# Designing a minibinder for a BrnT family toxin

The target is a bacterial BrnT family toxin.

Target sequence: MTFTWDTWKNRKNIRKHGISFQEAALVFEDRCLWNRYDPSHSINEDRYIVVGNARGRILYVVFTEPDQVPSDTIRIISARRANKREKEDYYGNGTVYPGNPS

Starting binder sequence: MEISYRVYPSGDGLLRIVIILRDDRGNPVEFNILVEAEEAETVISLLEGDSPESRELRREFAKIYRERESPFFAFRLFRALRRILRRLRR

Modelled complex:
């Protein structure tokens, strides 16, 4: 699994959200992540959303899989903390996992 | 390996599908997707059906399931499903 991103977008994301794309990449290893297609922003390429745990924070990460590179390449576009409903979707399936919806 | 699923409302016209993979020892592994209602019908049809795409999905899930201790396990399951869905969206 290879991660790529625009360095300028990474710096902007750190300033705006306090989250680096290096940290956001950790979400992809989360066994409890959820994922969806983002049709509202999939104009020139398919964009997807993953929500998952990175070092104890639940992050909302927007990404794409570029068609012109190896198929295991992920390009991170943005990352922020998940909102209340996104966390509820994340923890709502956790009743079967050892995760902790307190 | 057996596949089952459950469907829950999520909001804003989205459905949460919990897909359950179970080996012959009965240990479940679950993963979730959020999809629009129209795409949910396609996902359910893939999980329940016997089309070439349904058979491909089961083969890919079985392959990934055998490596469930490896990194990116849940994401690899989603990616396999998304690749098939992308072809069907055409």
């Amino acid at each position: 699994m290879t991660f790529t991103w625009d360095t300028w977008k990474n710096r902007k994301n750190i300033r705006k959200h306090g989250i680096s794309f290096q940290e956001a990449a950790l979400v992809f290893e989360d066994r409890c992540l959820w994922n969806r297609y983002d049709p509202s922003h999939s104009i020139n390429e398919d964009r997807y959303i993953v929500v998952g745990n990175a070092r104890g924070r639940i992050l909302y990460v927007v990404f794409t899989e570029p068609d012109q590179v190896p198929s295991d390449t992920i390009r991170i576009i943005s990352a922020r903390r998940a909102n209340k409903r996104e966390k509820e979707d994340y923890y709502g399936n956790g009743t079967v996992y050892p995760g902790n919806p307190s | 390996m057996e596949i089952s699923y459950r469907v829950y409302p999520s909001g804003d016209g989205l459905l949460r599908i919990v897909i359950i993979l179970r080996d012959d020892r009965g240990n479940p592994v679950e993963f979730n997707i959020l999809v629009e209602a129209e795409e949910a019908e396609t996902v359910i049809s893939l999980l329940e059906g016997d089309s070439p795409e349904s058979r491909e999905l089961r083969r890919e899930f079985a392959k990934i399931y055998r490596e469930r201790e490896s990194p990116f396990f849940a994401f690899r399951l989603f990616r396999a499903l998304r690749r098939i869905l992308r072809r069907l969206r055409r």

All structures and outcomes here are computed rather than measured, so experiments could tell a different story.

1. Problem: What do S10G in the binder's first strand and R89A in its third helix do together? Solution: The variant ranks lower than the start. Gly10 gives up serine's hydrogen bond to target Asp89, while Ala89 loses arginine's packing against target Tyr37 and its salt bridge to Asp46. Either loss could be responsible.

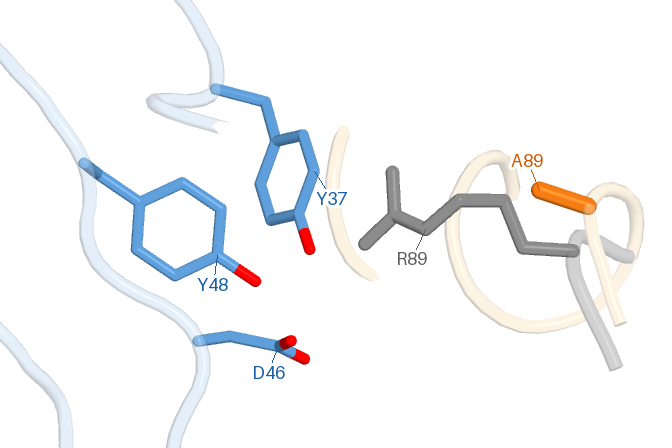
R89A near target Tyr37, Asp46 and Tyr48, with the old side chain gray, the new one orange and target residues blue. These views use one predicted model apiece and draw its polar contacts as dashes; a bond that most other predictions lack is treated as absent in the text.

2. Problem: How does the starting design respond to P28T in the third strand and F73I in the third helix? Solution: Its rank is about the same, and neither mutation is kept. Position 28 makes no lasting target contact either way, and isoleucine rests against target Arg31 as phenylalanine does.

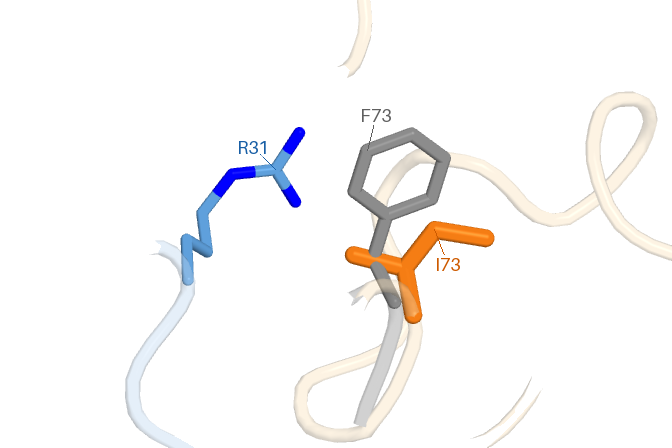
F73I beside target Arg31.

3. Problem: What happens with F78I, in the third helix? Solution: The calculation favors it, making this the best design so far. Ile78 keeps touching target Leu33 and Asn35 but leaves Trp34. Nearby, binder Arg82 gains hydrogen bonds to target Asn35 and packing against Tyr37, so the smaller side chain may give its neighbor room to settle.

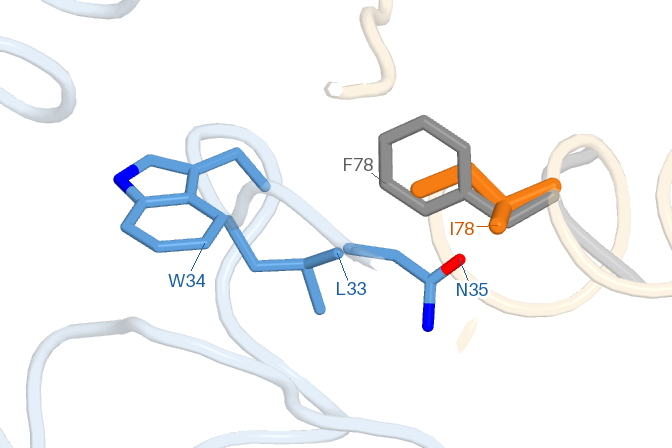
F78I with target Leu33, Trp34 and Asn35.

4. Problem: What comes of pairing E36R in the third strand with R79Q in the third helix? Solution: The modelled interaction gets much weaker. Position 36 only grazes the target, making position 79 the likelier cause. Arg79 forms a salt bridge with target Glu65 and a hydrogen bond to the Ser71 backbone, whereas the shorter, neutral glutamine offers just a hydrogen bond to Glu65.

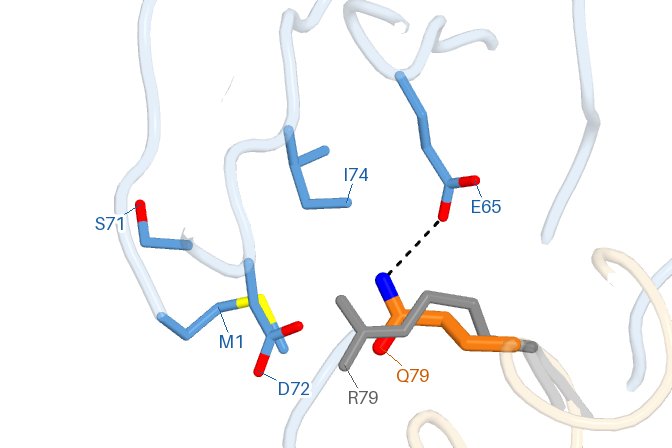
R79Q near target Glu65, Ser71 and Asp72.

5. Problem: How do F72M, in the loop before the third helix, and R76W, within that helix, fare? Solution: They rank far lower than the best design so far. Phe72 lies against target Met1, Phe3, Phe28 and Glu29, and methionine loses Phe3. Position 76 hardly reaches the target either way. The missing aromatic ring is a plausible cause, though the tryptophan may contribute.

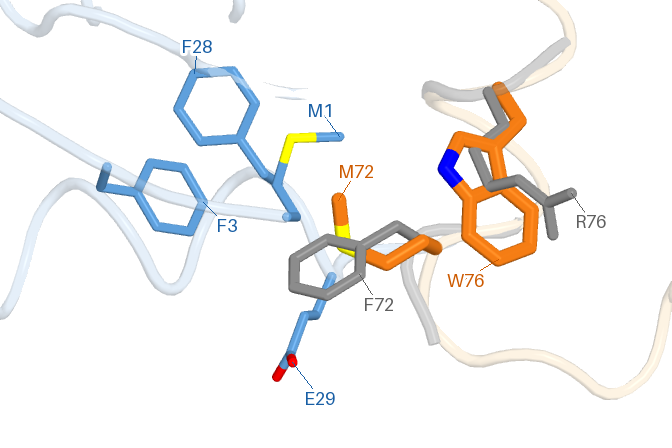
F72M and R76W with target Met1, Phe3, Phe28 and Glu29.

6. Problem: What is the effect of F75Y and R83E, both in the third helix? Solution: This variant is predicted to bind worse. Tyr75 preserves the ring's packing and adds a hydrogen bond to target Glu65. Glu83, however, replaces a salt bridge to Glu65 with a nearby negative charge, and that repulsion may outweigh the new bond.

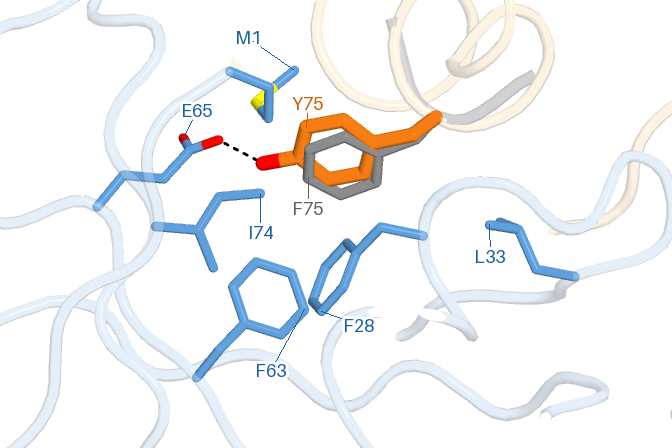
F75Y among target Met1, Phe28, Phe63, Glu65 and Ile74.

7. Problem: What does R83N do on its own? Solution: It is strongly disfavored by the calculation. Arg83 pairs with target Glu65 and hydrogen-bonds to the Ser71 backbone, while asparagine only brushes Glu65. A long, positive side chain seems to suit this acidic spot, although the contacts don't explain why this variant falls further than the one carrying glutamate.

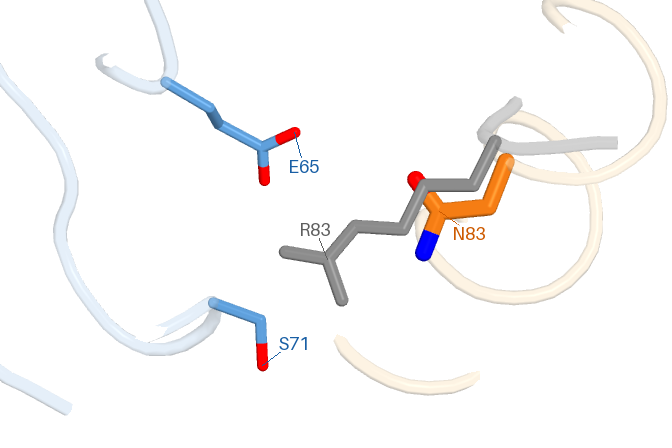
R83N near target Glu65 and Ser71.

8. Problem: How does the loop mutation R68I affect the design? Solution: Predicted binding is essentially unchanged, and Arg68 stays. This position hydrogen-bonds to target Arg31 through its backbone, which isoleucine can do too.

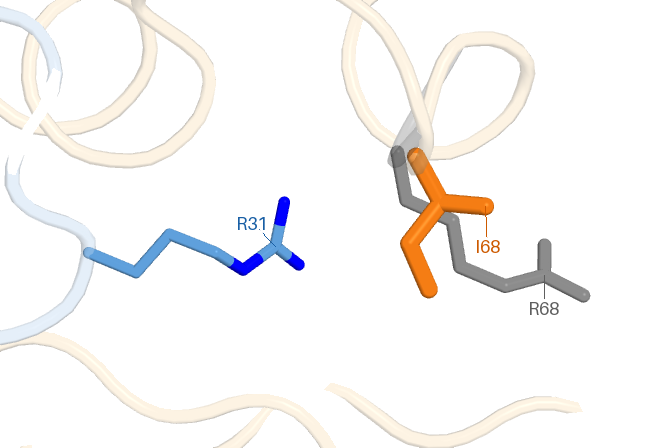
R68I beside target Arg31.

9. Problem: What about F73L, at the start of the third helix? Solution: The variant ranks lower. Leucine sits against target Arg31, as do phenylalanine and the isoleucine tried earlier, so the contacts leave this drop unexplained.

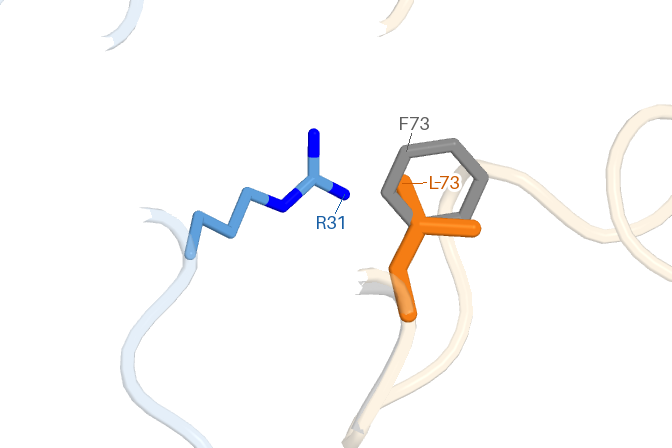
F73L beside target Arg31.

10. Problem: What follows from L34I in the third strand plus R86K in the third helix? Solution: The modelled interaction gets stronger, and both mutations carry forward. Ile34, a branched residue well suited to strands, keeps the backbone pairing with target Asn35 and the packing against Trp34 and Arg36, and also reaches Asp89. Where Arg86 only leans on target Asp46, Lys86 forms salt bridges with Asp46 and Asp67. Either mutation could account for the gain.

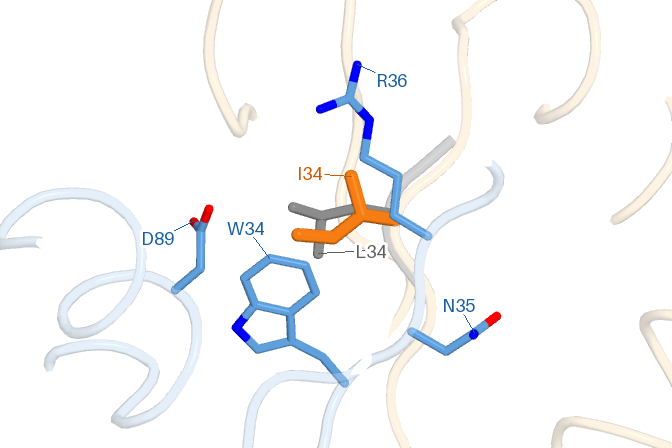
L34I with target Trp34, Asn35, Arg36 and Asp89.

11. Problem: How does F75Y fare alongside R82Q, two turns along the same helix? Solution: The pair ranks higher and joins the best design so far. Tyr75 stays nestled against target Met1, Phe28, Phe63 and Ile74, adding a hydrogen bond to Glu65. Gln82 gives up arginine's contacts with target Arg36 and Tyr37 but still hydrogen-bonds to Asn35 and touches Tyr48. This variant alone cannot divide the credit.

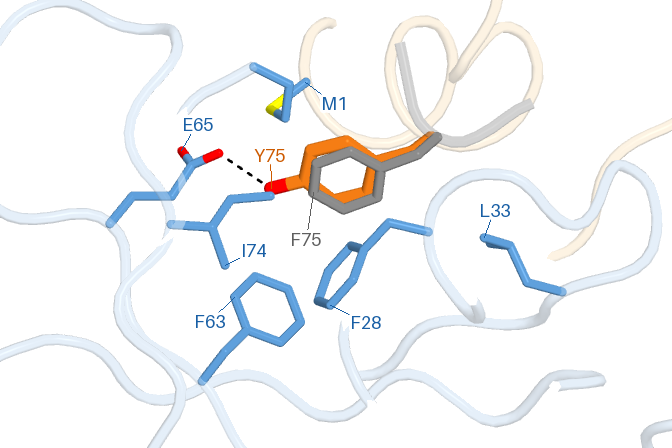
F75Y with target Met1, Phe28, Phe63, Glu65 and Ile74.

12. Problem: What do R6E in the first strand and R83K in the third helix change? Solution: The rank holds about steady, and neither is adopted. Glu6 only skims target Asn100, and Lys83 loses arginine's bonds to target Glu65 and Ser71. Given the results with asparagine and glutamate, positive charge at position 83 may matter more than those particular bonds.

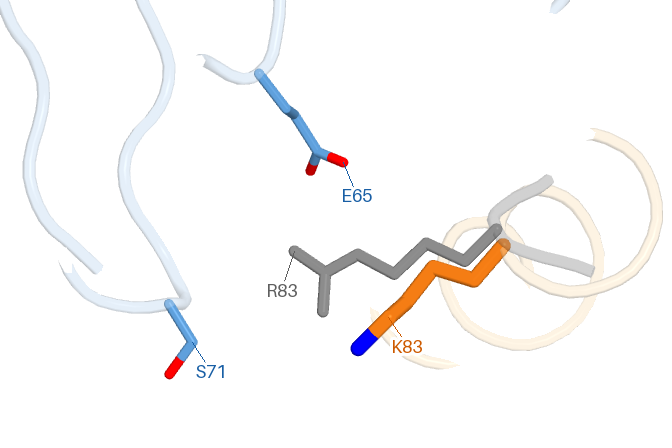
R83K near target Glu65 and Ser71.

13. Problem: What happens with K86L, toward the end of the third helix? Solution: The design is predicted to bind worse. Leucine still touches target Asp46 but cannot form lysine's salt bridges to Asp46 and Asp67, suggesting that this acidic pair rewards charge as well as packing.

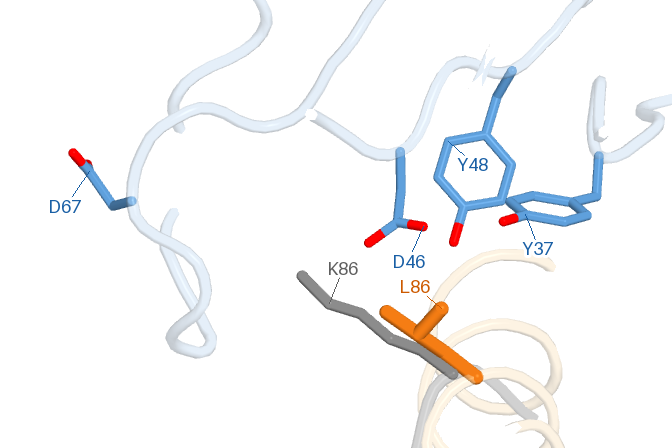
K86L near target Tyr37, Asp46, Tyr48 and Asp67.

14. Problem: What does the reversal Q82R do with Tyr75 in place? Solution: The calculation strongly disfavors it. Arginine keeps contact with target Asn35 and Tyr48 and even adds a salt bridge to Glu65, so lost contacts are no explanation. It might compete with binder Tyr75 for Glu65. Whatever the cause, this single mutation shows that the prediction prefers Gln82 in this setting.

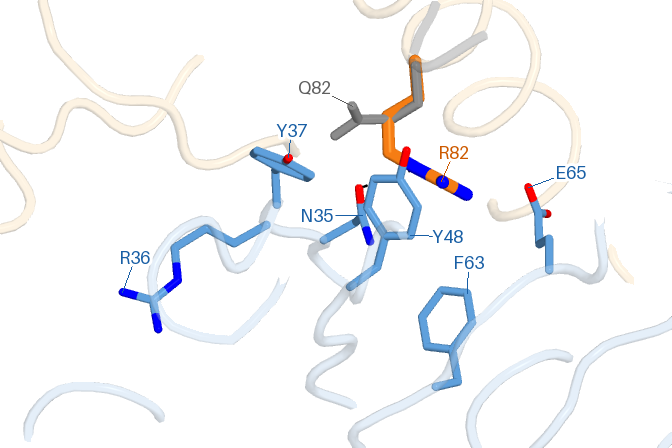
Q82R among target Asn35, Tyr48, Phe63 and Glu65.

15. Problem: How do E30A in the third strand and F72Y in the loop play out? Solution: The variant ranks about level with the best design so far and is set aside. Tyr72 retains all the ring's packing and adds a hydrogen bond to target Glu29, while the Ala30 backbone bonds to target Asn100. Binder Arg83 loses its links to target Glu65 and Ser71, which may offset any gain.

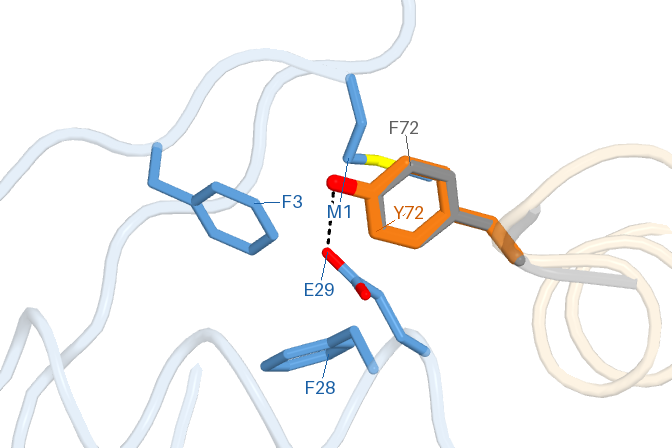
F72Y with target Met1, Phe3, Phe28 and Glu29.

16. Problem: What results from I33M in the third strand and F72L in the loop? Solution: The modelled interaction gets weaker. Position 33 scarcely meets target Asn35 before or after. Leu72, like methionine earlier, loses target Phe3, which again points to a preference for an aromatic ring, though neither replacement is tested alone.

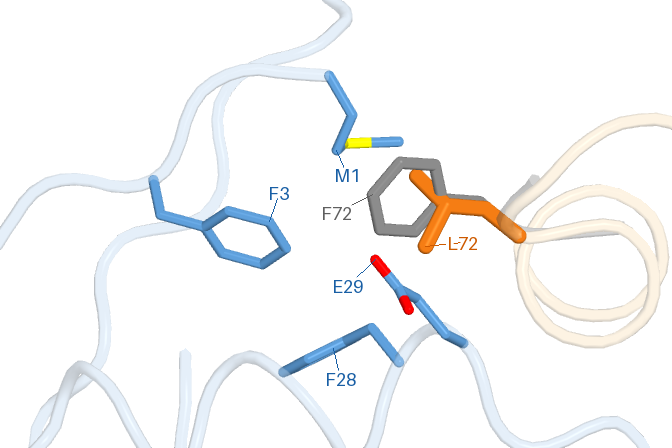
F72L with target Met1, Phe3, Phe28 and Glu29.

The best design overall is variant 11, carrying L34I, F75Y, F78I, R82Q and R86K. It ranks far higher than the start, and its interface is predicted with confidence.

Final binder sequence: MEISYRVYPSGDGLLRIVIILRDDRGNPVEFNIIVEAEEAETVISLLEGDSPESRELRREFAKIYRERESPFFAYRLIRALQRILKRLRR

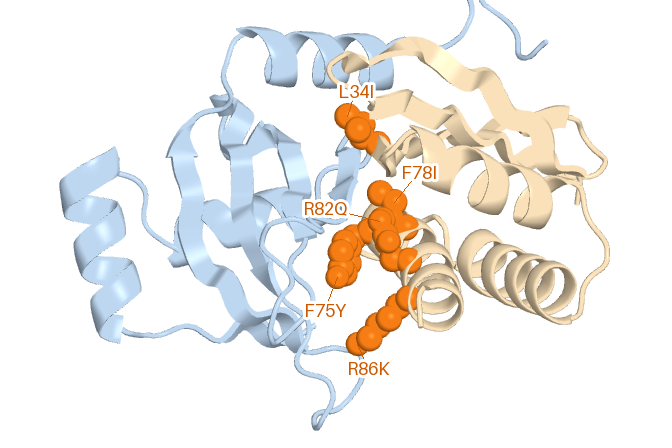
The final complex, with the target pale blue, the binder pale orange and side chains that differ from the start as orange spheres.

The predictions favor a binder that meets this toxin with a strand, a helix and the loop leading into that helix. On the strand, Ile34 pairs its backbone with target Asn35 and lays a hydrophobic side chain against Trp34 and Arg36. Aromatic rings at binder positions 72 and 75 cover the hydrophobic patch around target Met1 and Phe28, while Phe73 rests on target Arg31. Further along the helix, isoleucine is preferred to phenylalanine at 78, and neutral glutamine is preferred at 82 when 75 is tyrosine. Positive side chains at 79, 83 and 86 complement target Glu65, Asp46 and Asp67.

The same predictions argue against removing those positive charges, placing leucine at 73 or combining Arg82 with Tyr75. On the less direct evidence of paired mutations, they also discourage giving up the ring at 72 or trimming Ser10 and Arg89 together.